User: What chemical problem does this site on a LuxR family transcriptional regulator from an Actinomycetota bacterium pose for an 86-residue minibinder?

Target: MPHDPLPTHGITGEDHESKVRSLSETDRAILGRIAEGDSDAQVAEAVFLNLQTVRNHVSGLLRTFDCTNRTQLALAVVHDRYRRADKENNNSPFG

Starting binder: MKKEEAIEIIKELIEKAENNEKIKELVEDRFDDLKEFVESGDFSDLSEEGFIAVIAVLAKQIKNELSEEQKKDFEELLEEILEKIA

Predicted starting complex, target first:
């Protein structure tokens, strides 16, 4: 009989775009700054929040994306932006 | 890009940074996480352009903690490593 256990691979990777769409505007702005290499202090100035509030938002983002630290979070965002398969789908209007 | 090529690049960057104590600490702190990410297998569909973008992000994090003179040394190190790859 066929074996079940395929599966879990695509769920995490494909869910990144859905997770980004579910973020608040504040969290999305913070995530974009992290993906540019900004420090917590630079993020705080850019989004007009104090440093501790930014750290709290970053902790929530780490949990949402299953990341351990800011470096992994930045990696996940940059990885999603530079996937080559998406270019072909975006440029093709069916044909 | 191939996982093995990415790991080799990361190892070479860490090795060359050993000549500068401050740069060594910052590079190891950031690029060990990148190495673990690459080794986990989730890295397999990243283009060469995407890998360069990741390095640029980590490099900015490191440069934020360096003096102007140390930034120049670190930037020269990066150029040597990336040029040999390209």
């Amino acid at each position: 009989m066929p074996h079940d256990p395929l599966p879990t691979h695509g769920i995490t990777g494909e869910d990144h775009e859905s997770k980004v769409r579910s973020l608040s505007e504040t969290d999305r702005a913070i995530l974009g700054r992290i993906a540019e290499g900004d420090s917590d202090a630079q993020v705080a100035e850019a989004v007009f929040l104090n440093l501790q509030t930014v750290r709290n938002h970053v902790s929530g983002l780490l949990r949402t994306f299953d990341c351990t630290n800011r470096t992994q979070l930045a990696l996940a965002v940059v990885h999603d932006r530079y996937r080559r398969a998406d270019k072909e789908n975006n440029n093709s209007p069916f044909g | 890009m191939k996982k093995e090529e990415a790991i080799e690049i990361i190892k070479e960057l860490i090795e060359k940074a050993e000549n500068n104590e401050k740069i060594k600490e910052l590079v190891e702190d950031r690029f060990d996480d990148l190495k673990e990410f690459v080794e986990s297998g989730d890295f397999s569909d990243l283009s060469e352009e995407g890998f360069i973008a990741v390095i640029a992000v980590l490099a900015k994090q490191i440069k934020n903690e360096l003096s102007e003179e140390q930034k120049k040394d670190f930037e020269e190190l990066l150029e040597e490593i990336l040029e040999k790859i390209a």

Advisor: The site mixes nonpolar helical surface with charged side chains and polar loops, so a binder must cover greasy groups without stranding polar ones. All structures and binding outcomes here are computed predictions, not assay results.

User: Does K60->F + Q61->H in the binder weaken or strengthen binding?

Advisor: It greatly weakens predicted binding, and no reliable pose emerges. Both original residues touch target G37, while K60 also hydrogen-bonds to the target's E36 backbone and forms a salt bridge with its D38. Phenylalanine can do neither, which may contribute.

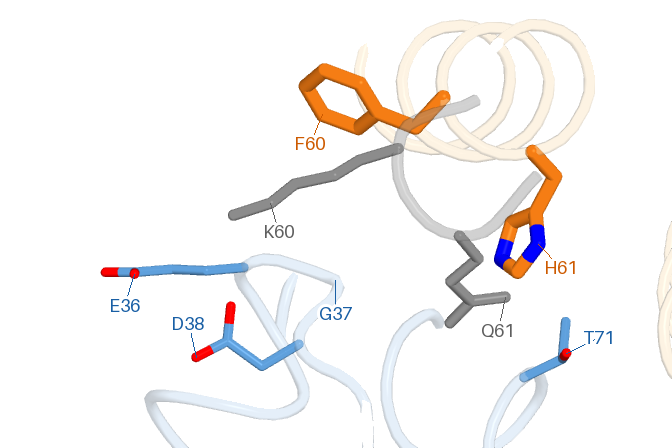
K60->F + Q61->H overlaid on the earlier pose near target E36, G37, D38 and T71, with old side chains gray, new ones orange and target residues blue. The close-ups each come from a single predicted structure, whose polar contacts are dashed; some don't hold up in repeat predictions, and the text doesn't count them.

User: F37->W + K60->I: good idea or bad idea?

Advisor: Bad idea; predicted binding drops sharply, again without a dependable pose. Losing the lysine's charge is a shared suspect, though tryptophan may also crowd target L75, where binder F37 rests.

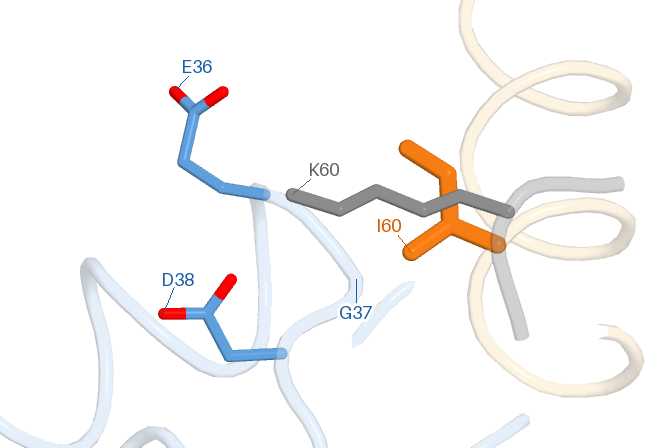
K60->I beside target E36, G37 and D38.

User: Characterise the effect of L46->P + L58->I.

Advisor: Neutral: modelled binding is about the same. Proline gives up target H79, but binder F37 picks it up, and I58 touches target L75 as well as T71. These may offset each other. The starting design remains the template, the best so far.

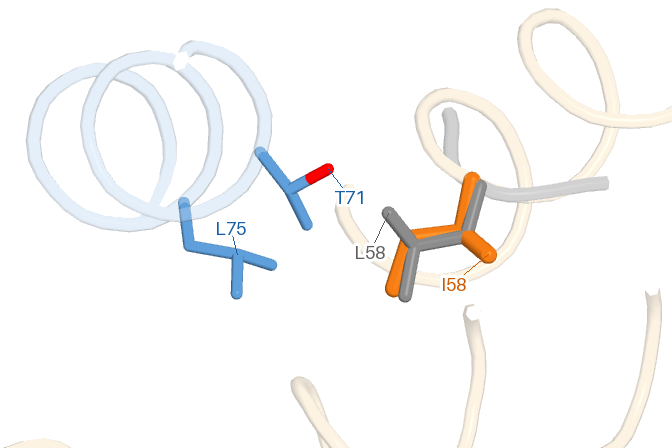
L58->I beside target T71 and L75.

User: Tell me what Q61->M + L82->M does to affinity.

Advisor: It raises predicted affinity, making this variant the template. In the binder's third helix, M61 keeps target G37 and adds R70 and T71, plausibly because a flexible nonpolar chain suits their carbon atoms. Binder R30 gains a hydrogen bond to target T71, and F37 reaches target H79. Binder position 82 has no lasting contact, but its contribution cannot be separated.

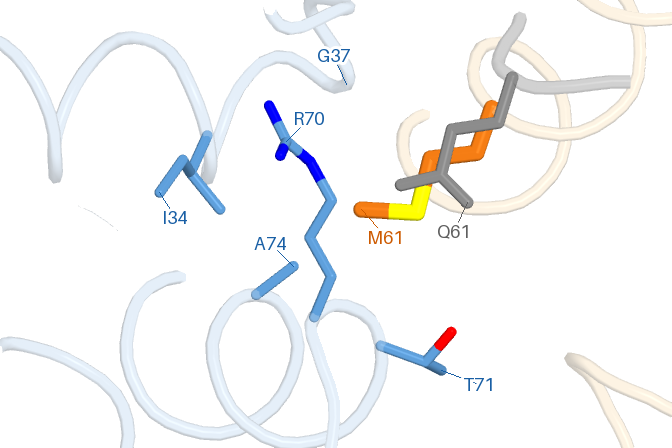
Q61->M among target I34, G37, R70, T71 and A74.

User: Were the binder to carry F37->T + G50->I, how would it fare?

Advisor: Likely worse than the template. T37 keeps target L75 but trades H79 for Q72. I50 meets target H79 and Y82, whereas glycine only grazes V78 and Y82. That added contact may not repay losing an aromatic ring, or may itself crowd the interface.

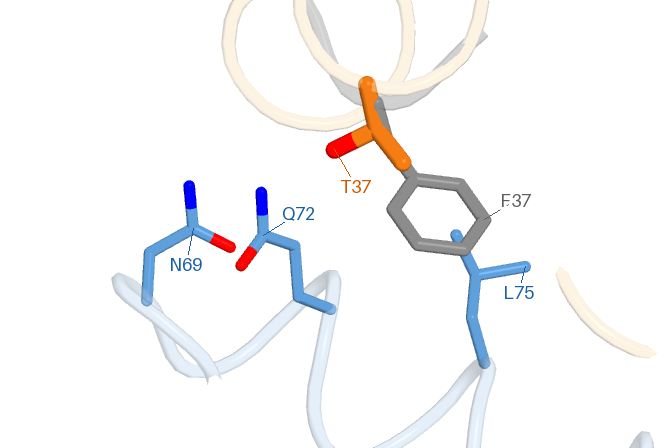
F37->T near target N69, Q72 and L75, with the old binder overlaid on the new pose.

User: State whether M61->E + N64->T is favourable or unfavourable.

Advisor: Strongly unfavourable in the predictions, with no trustworthy pose. Glutamate puts charge where methionine lies against target G37, R70 and T71, and the shorter threonine may miss asparagine's hydrogen bond to the G37 backbone.

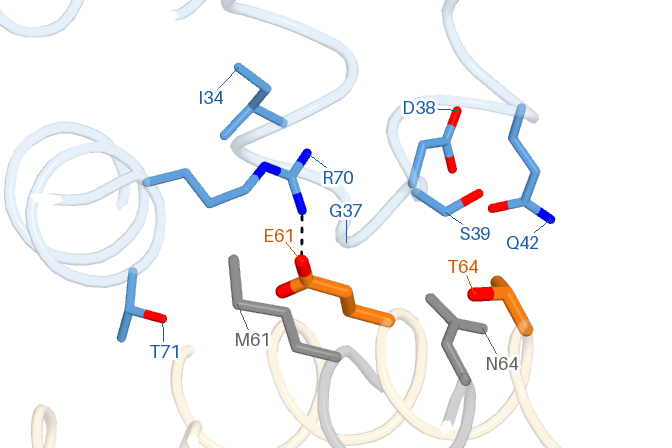
M61->E + N64->T near target G37, D38, Q42, R70 and T71.

User: Does R30->H + V54->L weaken or strengthen binding?

Advisor: It strengthens predicted binding, and both replacements enter the template. H30 preserves the hydrogen bond to target T71. L54 retains target L75 and V78 and extends to H79, so leucine's longer reach is a plausible, though unisolated, cause.

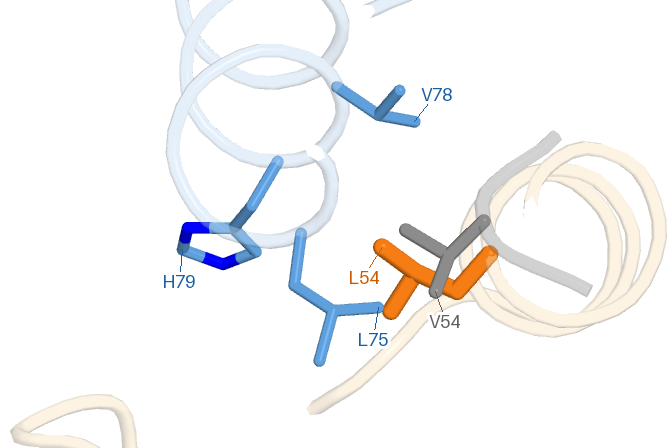
V54->L beside target L75, V78 and H79.

User: F43->Y + M82->L: good idea or bad idea?

Advisor: Good idea; predicted affinity rises, and this becomes the template. Either ring at binder position 43 lies against target H79, but now binder S44 makes a backbone hydrogen bond to H79, and L46 gains target Y82 and R83. The loop may settle better. The restored binder L82 stays off the interface.

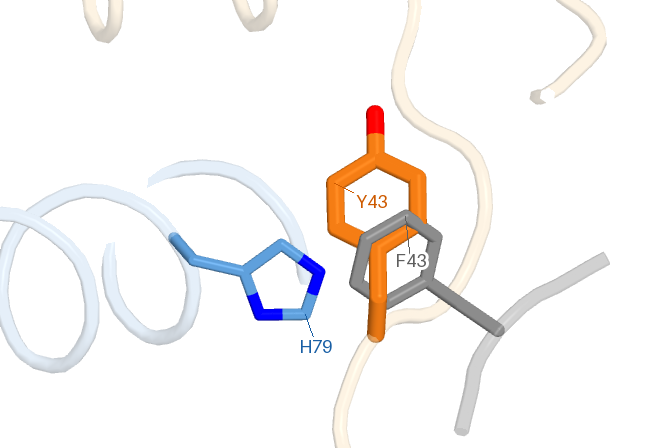
F43->Y beside target H79.

User: Characterise the effect of L66->I + S67->G.

Advisor: Very unfavourable: modelled binding suffers badly. Neither loop position holds the target before or after. Binder Y43 loses target H79 while L58 gains T71, which hardly explains so large a drop. Glycine might loosen the fold.

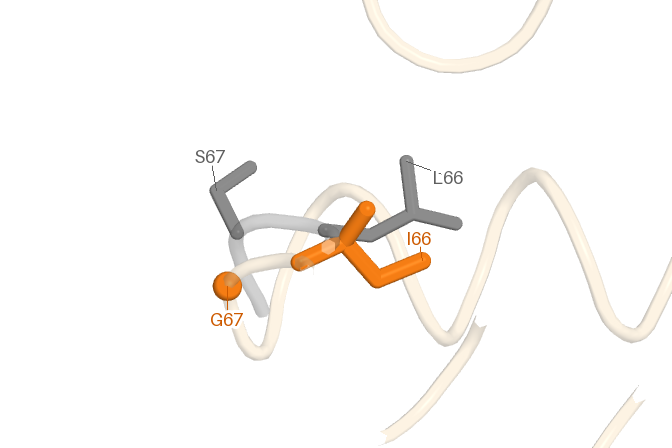
L66->I + S67->G, with no target residue close enough to draw.

User: Tell me what E25->K + I81->V does to affinity.

Advisor: It lowers predicted affinity greatly. Neither position has a persistent target contact in either form, so the contacts offer no explanation.

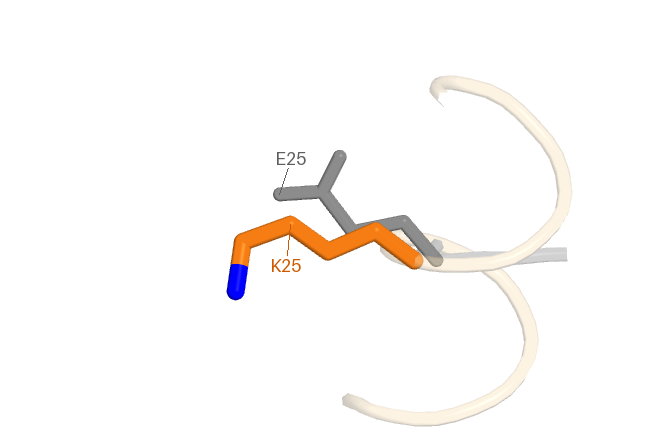
E25->K, with no target residue close enough to draw.

User: How would a binder carrying L34->E + L54->V fare?

Advisor: Likely far worse than the template. E34 still touches target L75, putting a carboxylate against a greasy side chain, and V54 retreats from target V78 and H79. Both changes plausibly spoil the nonpolar fit, despite new backbone hydrogen bonds from the binder's loop to target Y82 and R84.

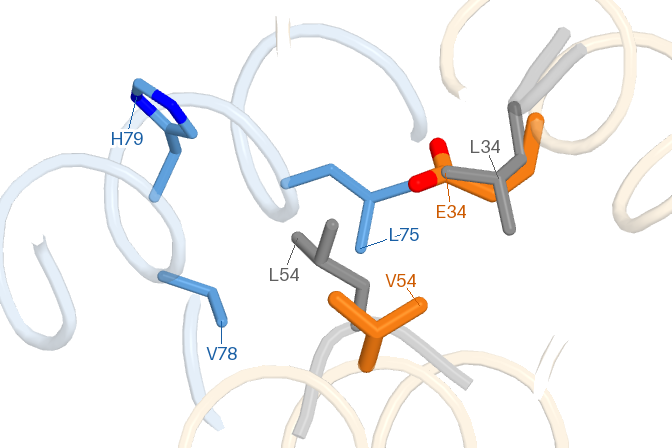
L34->E + L54->V near target L75, V78 and H79.

User: State whether D42->N + V57->S is favourable or unfavourable.

Advisor: Strongly unfavourable, as modelled. Serine exchanges valine's packing against target A35 and V78 for a hydrogen bond to the A35 backbone, probably a poor trade on nonpolar surface. N42 gains a backbone hydrogen bond to target H79, but binder Y43 and S44 lose their hold there.

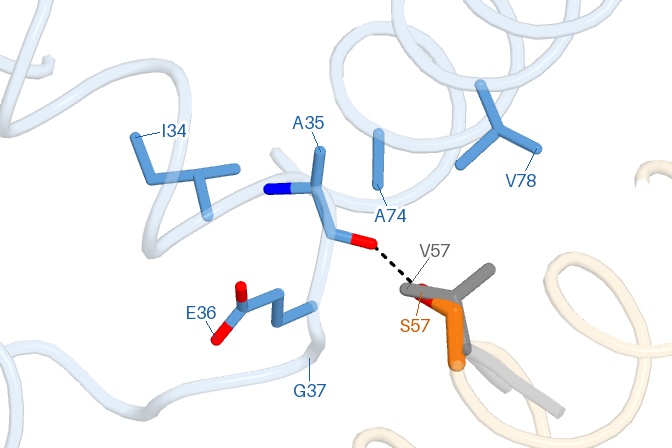
V57->S near target I34, A35, A74 and V78.

User: Does D33->A + Y43->F weaken or strengthen binding?

Advisor: It weakens predicted binding. Alanine loses aspartate's hydrogen bond to target N69 and only brushes T71 and L75. F43 scarcely reaches target H79, and binder S44's bond there disappears. Either replacement could be responsible.

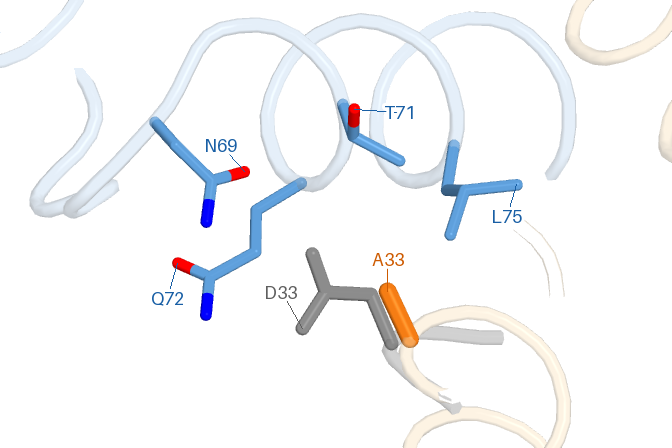
D33->A near target N69, T71, Q72 and L75.

User: K35->M + D42->N: good idea or bad idea?

Advisor: Bad idea; predicted binding drops. Binder position 35 stays clear of the target, while position 42 moves from skimming target I11 and H79 to touching G10. Binder D33 and F37 even gain contacts, leaving the decline unexplained.

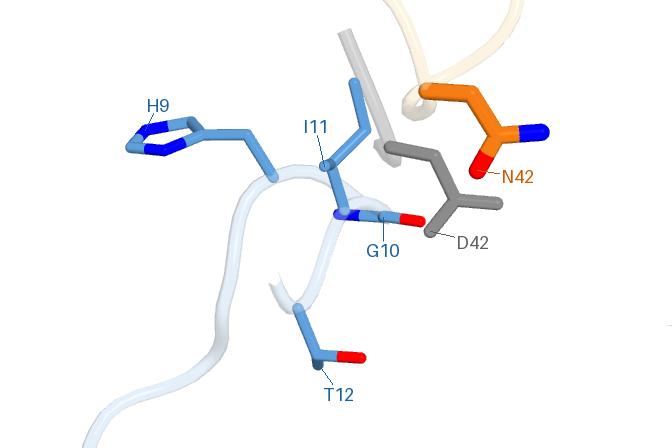
D42->N near target H9, G10, I11 and T12.

User: Characterise the effect of D33->R + D42->W.

Advisor: Very unfavourable for predicted binding, with no credible pose. Arginine reverses the charge of the residue bonded to target N69, and tryptophan adds bulk near target I11 and H79. Either might disrupt the fit.

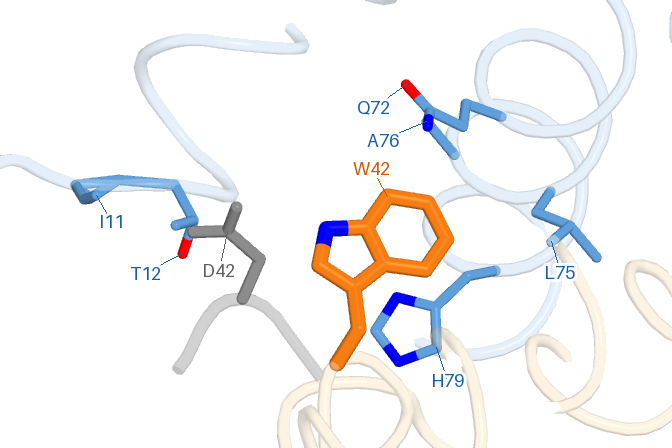
D42->W overlaid on the earlier pose near target I11, L75, A76 and H79.

User: Tell me what G50->F + M61->H does to affinity.

Advisor: It lowers predicted affinity sharply, leaving the pose uncertain. Phenylalanine may not fit where glycine skims target Y82, and histidine puts a polar ring where methionine meets target G37 and T71.

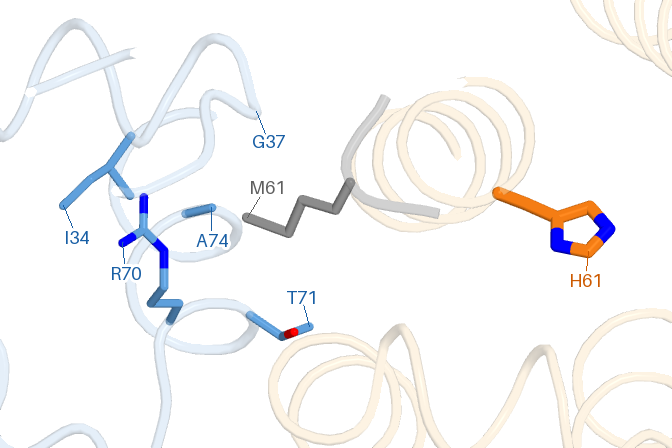
M61->H overlaid on the earlier pose near target I34, G37, R70, T71 and A74.

User: Which design comes out best, and what does this target want?

Advisor: The best carries R30->H + F43->Y + V54->L + Q61->M. It is predicted to bind far better than the start, with a confidently modelled interface.

Final binder: MKKEEAIEIIKELIEKAENNEKIKELVEDHFDDLKEFVESGDYSDLSEEGFIALIAVLAKMIKNELSEEQKKDFEELLEEILEKIA

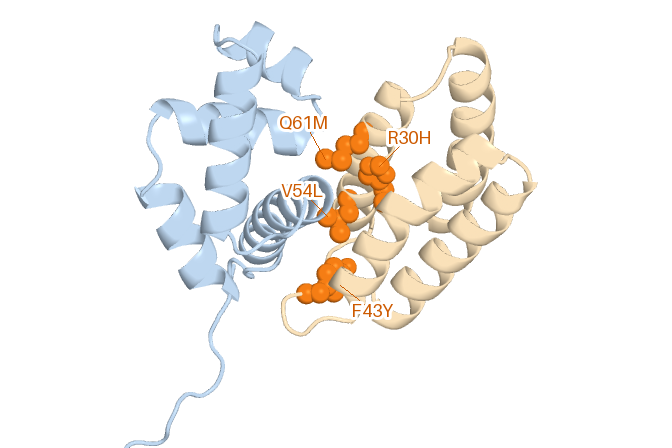
The whole final complex, with the target pale blue, the binder pale orange and side chains that differ from the start as orange spheres.

The predictions favour a nonpolar centre: binder L34, F37, L54, V57 and L58 together cover target A35, L75, V78 and H79, with flexible M61 against target G37 and T71. In the binder's loop, they favour aromatic Y43 and a backbone hydrogen bond from S44 at target H79, with L46 reaching target Y82 and R83.

Around that centre, they favour matched polar partners: binder D33 with target N69, positively charged K60 with target D38, N64 with target G37 and Q42, and S47 with target D86.

Variants fare worse with polar or charged replacements in the centre, bulk at binder position 50, or loss of binder D33, D42 or K60, and even changes away from the interface can be costly. Because every variant pairs two replacements, each single-residue preference remains an inference.